The target was the ATP synthase epsilon chain from an unclassified Hyphomicrobiales bacterium: MATFQFELVSPDQLLYSAEVESVVVPGTEGEFTVLPNHAAVVTSLRNGGVILVNGAESSKEFAVFGGIAEVTNSSLTILAERTTPLKDVTTEVLDKDILTAQTYLEAARNEDEKRVLSEKIAQLEEFRHVVASRHAS

The starting binder was an antibody Fv: VH: EVQLVQSGAEVKKPGSSVKVSCKASGYAAFMFSIHWVRQAPGQGLEWIGEIDLEKGVTKYNQKFKDRATLTVDKSTSTAYMELSSLRSEDTAVYYCARTFAGFSNVGFDVWGQGTLVTVSS VL: DIQMTQSPSSVSASVGDRVTITCKASQSISDWLAWYQQKPGKSPKLLIYKASNLASGVPSRFSDSGSGTDFTLTISSLQPEDFATYFCQQTYSDLATFGGGTKVEIK

In silico complex, binder last:
């Protein structure tokens, strides 16, 4: 099988590097698959998108929030602000975090704190939706 | 469950430094702050400081601000506390604990297991 | 800094006893107070927040009364698992401060 170099990078660290067969990239303009000799492209990543990496023997899934993908004819580099392997996250943990955040919202001291906490809860609920949809499939 | 997992016990000489790690489990760690609290043998709890895991913004207890350094590795959701110029009175269990970032009004709902730091010559 | 003064430093009690622990703040903290339980060799566990709210999974025998500067933790009927050290904490300011602790021992 033909392969290309894939790297997943955070601001300070290389998180994953391997020769892979394909990568499904959650671009802001739509999901697309990178294969060897793909045309060059640079795209932003959709928040809460999933990177699906297919190697010769296994596949891996990473959730991404923020970042860009740079595709060349021989490589793909994803620069991610936040990313995690999906196998390391459960809806049970996220539900507990959401309940905790709701407790803080109920204890908020003023309208500014309420606004900030509501925004954070919405972000947690969006990510929970991503995690739930991937575990169901 | 949500967990904070800390690095193992350390034995240090006076004048040296120690760096304790605290790994937050789960993706949503970026929405939390990590607090550091210590407890000397047979004594109460003393707050050292706080770091926001997303932005790395810190707050310090004035008692420690010249010796304590809080940092974060965002890619691993790991907070670090470094305490320099160690003395025998710094012998304590060092805990990390979390709050929702910028909001300490509920108290610390999740605590790490603690890291014993022993300072002896 | 807001100083938190806890009393007594220890209490000896039997299973079934009513136990009270007091916590005084050096200034009004309204109802922004938390209580923690700590068993030997373990990290603290949140019992009560914002003075009157039980944390998840905490038995109803634990309660708090008070506001402003004077707060009381009550264990209405002491159980074997309640032998521990208890700490109060003001959650009024960003600089966390704790009471000195109260050790509840079996008589």
């Amino acid at each position: 099988m033909a392969t290309f170099q894939f790297e997943l990078v955070s601001p300070d660290q290389l998180l994953y590097s391997a020769e892979v067969e394909s990568v499904v990239v959650p671009g802001t303009e739509g999901e697309f698959t990178v294969l060897p000799n793909h045309a060059a492209v640079v795209t932003s990543l959709r928040n809460g998108g999933v990177i699906l990496v297919n190697g010769a023997e296994s596949s891996k899934e990473f959730a991404v929030f923020g970042g860009i993908a740079e595709v060349t004819n021989s490589s793909l580099t994803i620069l991610a602000e936040r990313t995690t392997p999906l196998k390391d996250v459960t809806t049970e943990v996220l539900d507990k975090d959401i309940l905790t955040a709701q407790t803080y919202l109920e204890a908020a001291r003023n309208e500014d704190e309420k606004r900030v906490l509501s925004e954070k809860i919405a972000q947690l609920e969006e990510f929970r939706h991503v995690v739930a949809s991937r575990h169901a499939s | 469950e949500v967990q904070l997992v800390q690095s193992g016990a350390e034995v240090k000489k006076p004048g040296s430094s120690v760096k304790v790690s605290c790994k937050a489990s789960g993706y949503a760690a970026f929405m939390f702050s990590i607090h550091w609290v210590r407890q000397a043998p047979g004594q109460g709890l003393e707050w050292i400081g706080e770091i926001d895991l997303e932005k790395g913004v810190t707050k310090y207890n004035q008692k420690f601000k010249d010796r304590a350094t809080l940092t974060v590795d965002k890619s691993t959701s790991t907070a670090y506390m470094e305490l320099s110029s160690l003395r025998s009175e710094d012998t304590a269990v060092y805990y990390c604990a979390r709050t929702f970032a910028g909001f300490s009004n509920v108290g610390f709902d999740v605590w790490g297991q603690g890291t014993l730091v022993t300072v002896s010559s | 800094d807001i100083q938190m003064t806890q009393s007594p430093s220890s209490v000896s009690a039997s299973v079934g006893d009513r136990v009270t622990i007091t916590c005084k703040a050096s200034q009004s903290i309204s109802d922004w107070l938390a209580w923690y339980q700590q068993k030997p060799g373990k990290s603290p566990k949140l019992l009560i927040y914002k003075a009157s709210n039980l944390a998840s999974g905490v038995p109803s025998r634990f309660s708090d009364s008070g506001s402003g500067t004077d707060f009381t933790l009550t264990i209405s009927s002491l159980q074997p698992e309640d032998f521990a050290t208890y700490f109060c904490q003001q959650t009024y300011s960003d600089l966390a401060t704790f009471g000195g602790g109260t050790k509840v021992e079996i008589k």

The site centred on the target's helices, where A101, Y104, L117 and L124 offered a nonpolar surface among charged residues such as D97 and K120. A loop carrying R109 and strands carrying Q13, R82 and T84 extended it. The antibody made most of its contacts through CDR-H1 and CDR-H3.

All structures and binding effects here were predicted by computation, and none was measured. Numbering runs sequentially along each chain and follows no antibody scheme. Binder residues are marked heavy-chain or light-chain, and unmarked residues belong to the target. Each design was built on the best design so far, and its edits were carried forward only where stated.

The first design combined heavy-chain F100P and V106I. The phenylalanine had lain against A101, Y104, L117 and K120, with a backbone hydrogen bond to Y104, and the valine against T103 and Y104. The prediction placed the pair below the starting design. No reliable pose emerged. Losing the ring and constraining the backbone with proline could explain this, but the isoleucine may have contributed.

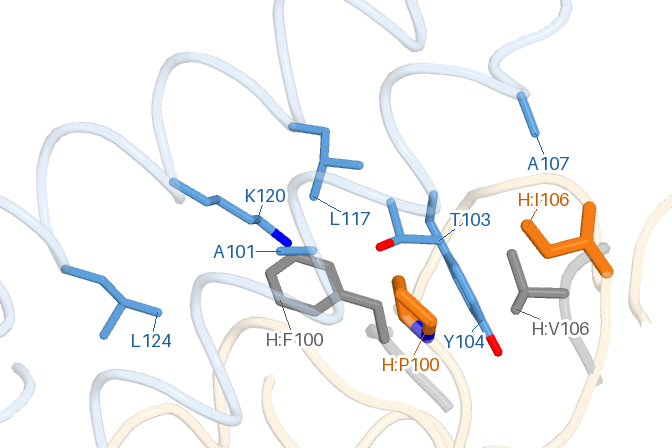
Heavy-chain F100P and V106I, with old side chains in gray, new ones in orange, and target residues including A101, Y104 and L117 in blue. In every panel, a dashed line is a polar contact in that particular model; the description keeps to bonds found in a majority of the models.

Heavy-chain F100S came with heavy-chain N105V, replacing the same ring and an asparagine that grazed A107. Predicted affinity went sharply down. Again the pose was uncertain. Serine would leave the nonpolar surface largely uncovered, although the two edits were not separated.

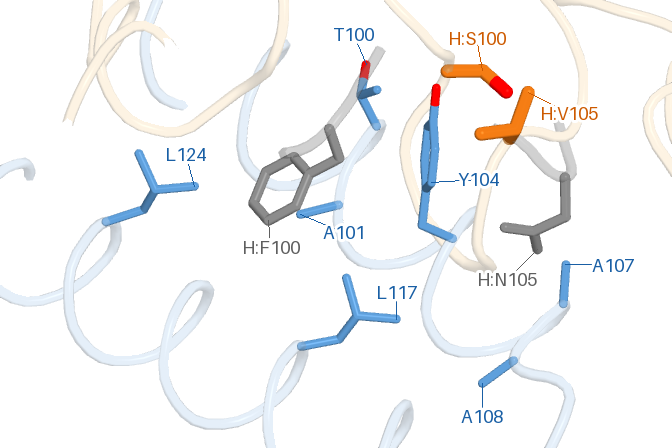
Heavy-chain F100S and N105V laid onto the earlier design's pose, near A101, Y104, A107 and L117.

Light-chain W32Y changed a CDR-L1 tryptophan that rested on A107 and R109. The modelling indicated a large improvement, and the edit was kept. The tyrosine still lay against R109 and added hydrogen bonds to the backbone of A107 and A108. Elsewhere, heavy-chain E54 gained a salt bridge to K120, while heavy-chain Y27 lost some packing. A hydroxyl-bearing ring probably suited this helix end, where backbone groups tend to be free for bonding.

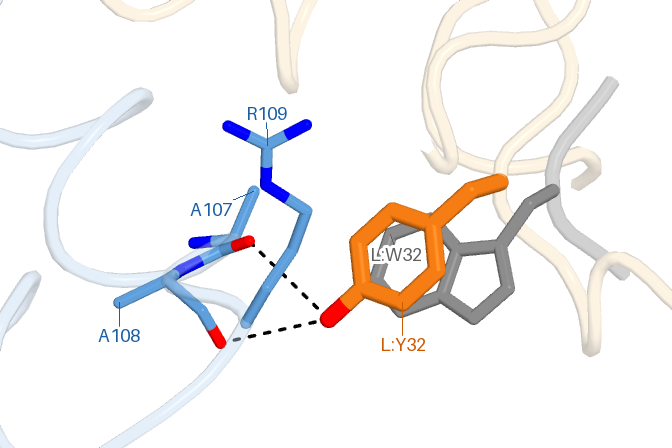
Light-chain W32Y beside A107, A108 and R109.

Heavy-chain F103L replaced a CDR-H3 ring that touched E113, V116 and L117. The computed verdict was beneficial, and this became the best design so far. Leucine held on to V116 and L117 and let go of E113, so a smaller aliphatic group may have fitted the nonpolar patch more neatly. Other contacts moved too: heavy-chain D109 gained a hydrogen bond to Y104, and heavy-chain E54 lost its bridge to K120.

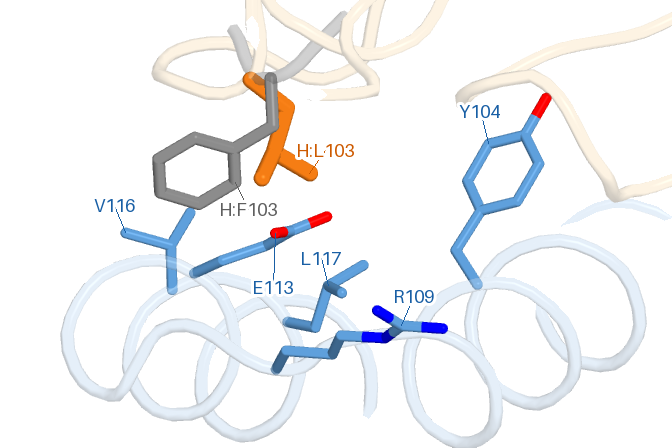
Heavy-chain F103L near E113, V116 and L117.

Heavy-chain G102L put a side chain on a CDR-H3 glycine that only brushed V116. Compared with the best design so far, it was predicted to reduce affinity greatly. There was no trustworthy pose to inspect, but the loop may have needed glycine's small size or backbone freedom.

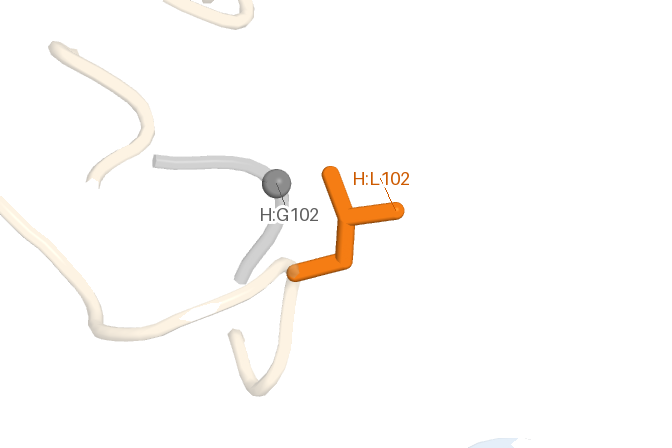
Heavy-chain G102L, with no target residue close enough to draw.

Heavy-chain M31N altered a CDR-H1 methionine nestled against K120, Q123 and L124. Modelled binding seemed far weaker than for the best design so far. The pose shifted, leaving the asparagine in marginal contact with R82. A short polar amide presumably could not replace methionine's flexible, nonpolar reach.

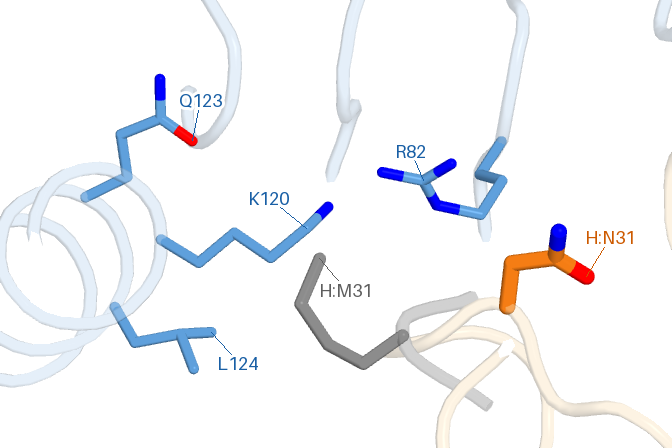
Heavy-chain M31N with R82, K120, Q123 and L124.

Light-chain S30D changed a CDR-L1 serine that had no consistent contact with the target. The calculation put it level with the best design so far. The aspartate found no stable partner either, despite the nearby positive charge of R109.

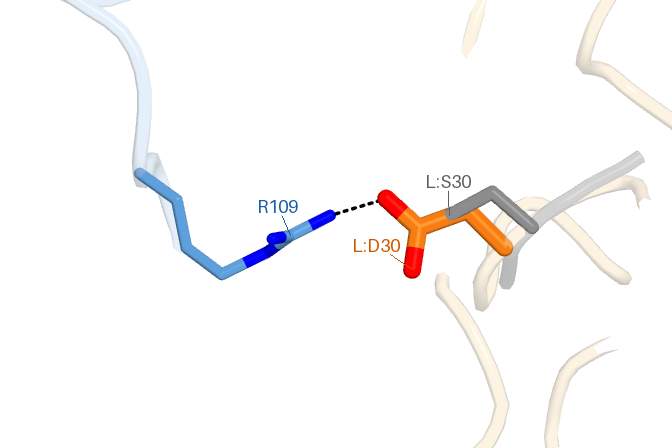
Light-chain S30D near R109.

Light-chain L95P replaced a CDR-L3 leucine that likewise had no lasting hold on the target. Predicted affinity stayed about flat. The proline also remained unengaged, which probably explains the tolerance.

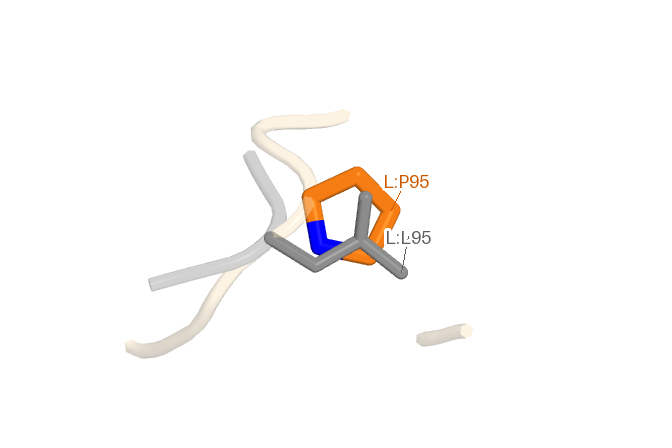
Light-chain L95P, with no target residue within drawing range.

Heavy-chain F100Y added a hydroxyl to the ring that by then sat against A101, Y104 and L124. The prediction was a severe impairment. The tyrosine touched T100, A101, Y104 and L117, but in a different pose of the antibody. The original niche may have lacked either room or a bonding partner for the hydroxyl.

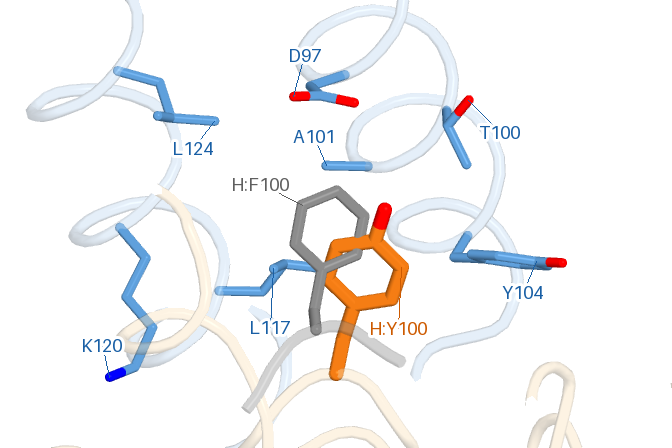
Heavy-chain F100Y among T100, A101, Y104, L117 and L124.

Heavy-chain R98Y was paired with light-chain D31E. The arginine had formed a salt bridge with D97, and the aspartate one with R109. The computed verdict was strongly detrimental. In a shifted pose, the tyrosine just reached Y104 and the glutamate held no regular contact. Losing both bridges was the likely cause, though the share of each edit remained unknown.

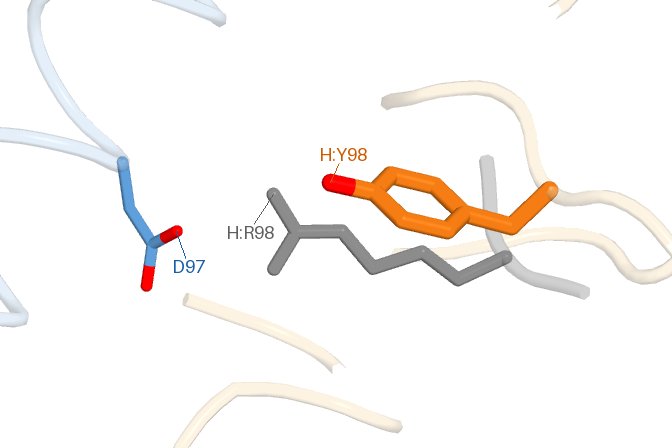
Heavy-chain R98Y beside D97.

Heavy-chain F100K exchanged the ring on A101, Y104 and L124 for a charged chain. It was predicted to cut affinity steeply. The lysine touched only T100, and the bond from heavy-chain D109 to Y104 disappeared. A positive charge was probably unwelcome on a nonpolar surface bordered by K120.

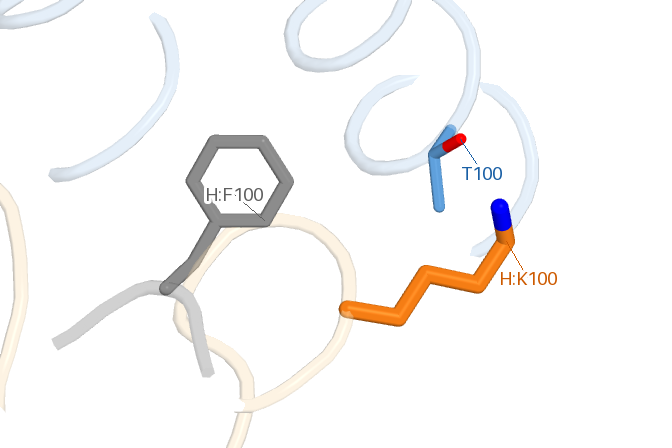
Heavy-chain F100K near T100, with the old binder laid onto the new pose.

Heavy-chain F32K replaced a CDR-H1 ring that leaned on D97. Computed binding appeared weaker than for the best design so far. The pose changed, and the lysine settled on neither D97 nor any other target residue. The ring may have helped support the binding loops, which an opposite charge alone could not do.

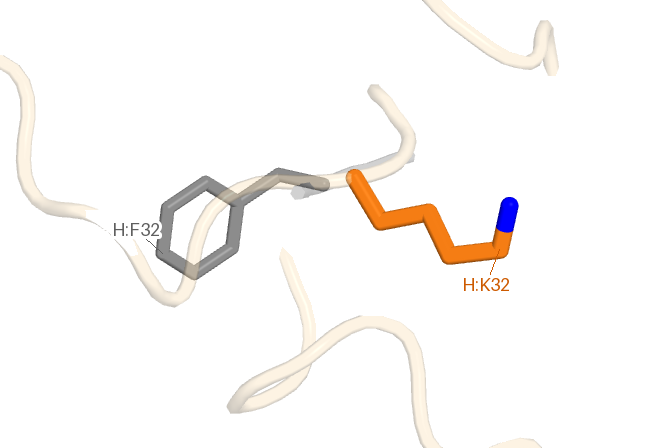
Heavy-chain F32K, with the old binder laid onto the new pose and no target residue near enough to draw.

Heavy-chain A28F and N105H came together. The alanine had touched F127, while the asparagine by then skimmed E113. The prediction placed this design above the best design so far, and both edits were carried forward. The phenylalanine made a backbone hydrogen bond to T84, and the histidine still only skimmed E113. Heavy-chain Y27 gained packing against V89, L94 and F127, while heavy-chain F30 and F32 lost contacts. A resettling of CDR-H1 may have helped, but neither edit could be credited from this comparison.

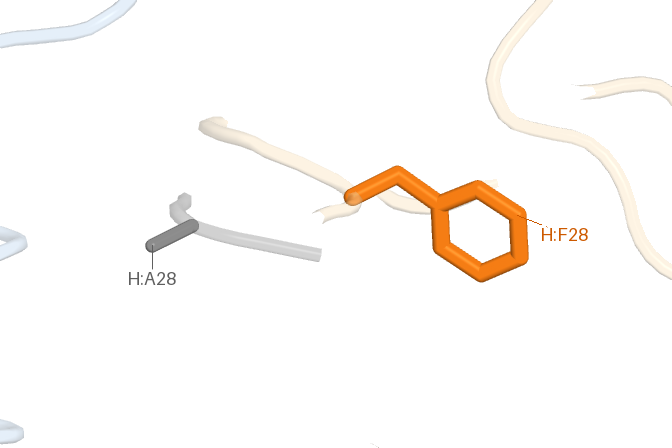
Heavy-chain A28F, with the old binder laid onto the new pose and no target residue within drawing range.

Heavy-chain T99S and A101S changed a CDR-H3 threonine without a regular target partner and an alanine with a backbone hydrogen bond to K120. Expected affinity was essentially flat. The first serine stayed unengaged, and the second lightly touched V116 and K120. The contacts did not explain why losing that bond, and the one from heavy-chain D109 to Y104, cost so little.

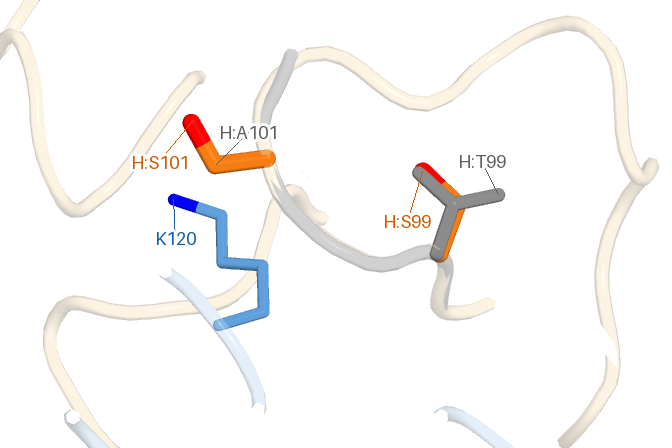
Heavy-chain A101S and T99S, shown with K120.

Heavy-chain A101P replaced the same alanine, with its backbone bond to K120. The modelling pointed to a large impairment and gave no dependable pose. Since serine had been tolerated, proline's rigid ring or missing amide hydrogen probably disturbed the loop.

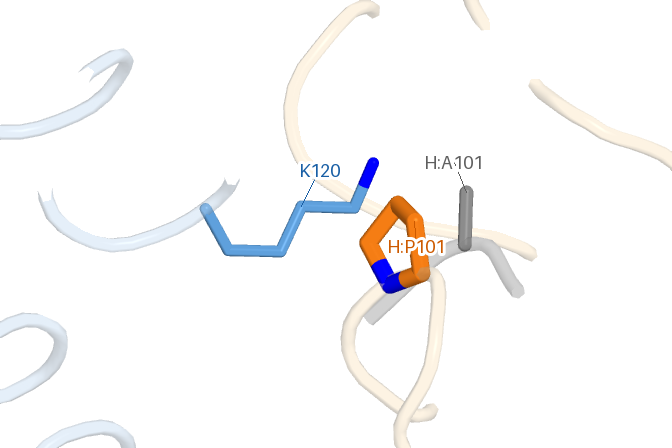
Heavy-chain A101P laid onto the earlier design's pose, near K120.

Heavy-chain Y27N removed a CDR-H1 ring that covered V89, V93, L94 and F127 and hydrogen-bonded to D97. The predicted effect was inconsequential. Asparagine retained L94, F127 and the bond to D97, while heavy-chain A29 moved onto T84 and F127, perhaps making up for the lost bulk.

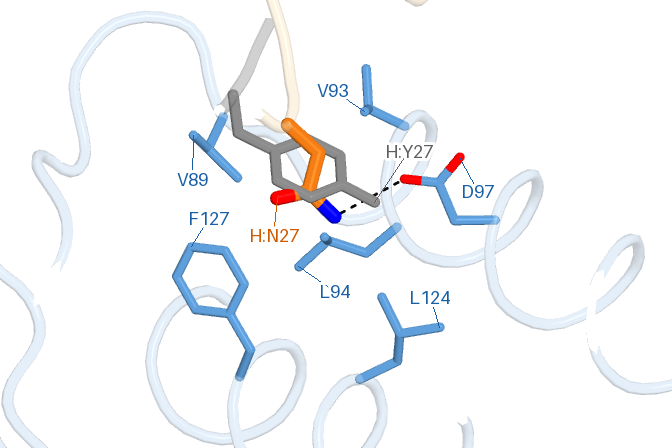
Heavy-chain Y27N among V89, V93, L94, D97 and F127.

Heavy-chain H105N and V106P restored asparagine in place of the histidine grazing E113 and replaced the valine resting on Y104. The pair was predicted to roughly preserve affinity. The asparagine hydrogen-bonded to E113, and the proline maintained contact with Y104. The histidine therefore looked dispensable, although the proline could have masked a loss.

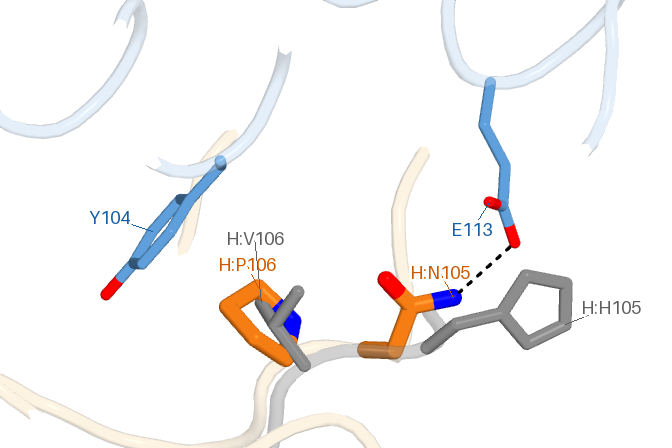
Heavy-chain V106P and H105N beside Y104 and E113.

The best design overall carried light-chain W32Y and heavy-chain F103L, A28F and N105H. It was predicted to bind far better than the start, with a confidently modelled interface.

Its sequence was: VH: EVQLVQSGAEVKKPGSSVKVSCKASGYFAFMFSIHWVRQAPGQGLEWIGEIDLEKGVTKYNQKFKDRATLTVDKSTSTAYMELSSLRSEDTAVYYCARTFAGLSHVGFDVWGQGTLVTVSS VL: DIQMTQSPSSVSASVGDRVTITCKASQSISDYLAWYQQKPGKSPKLLIYKASNLASGVPSRFSDSGSGTDFTLTISSLQPEDFATYFCQQTYSDLATFGGGTKVEIK

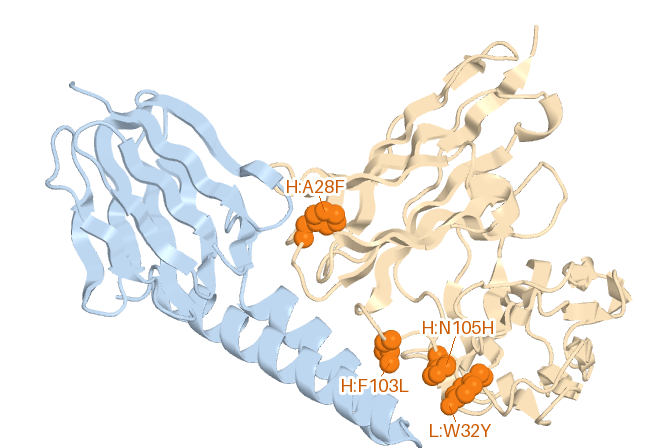
The whole final complex, with the target in pale blue, the binder in pale orange, and side chains that differ from the start as orange spheres.

Taken together, the predictions favored nonpolar side chains against the target's helices: heavy-chain F100 on A101, Y104, K120 and L124, heavy-chain M31 on Q123 and L124, and leucine over phenylalanine at heavy-chain 103, beside L117. At the neighbouring loop they preferred tyrosine to tryptophan at light-chain 32, which in the best design hydrogen-bonded to N110. They also favored keeping the salt bridges from heavy-chain R98 to D97 and light-chain D31 to R109, though these were changed only together. Phenylalanine at heavy-chain 28, near T84, belonged to a favorable pair of edits.

Heavy-chain 27, 99, 105 and 106 and light-chain 30 and 95 each accepted a substitution with little predicted change. The modelling argued against polar or charged replacements at heavy-chain 100, even tyrosine, and against asparagine at heavy-chain 31 or lysine at heavy-chain 32. Within CDR-H3 it favored a small residue at heavy-chain 101 and glycine at heavy-chain 102, and designs with proline at heavy-chain 100 or 101 fared poorly.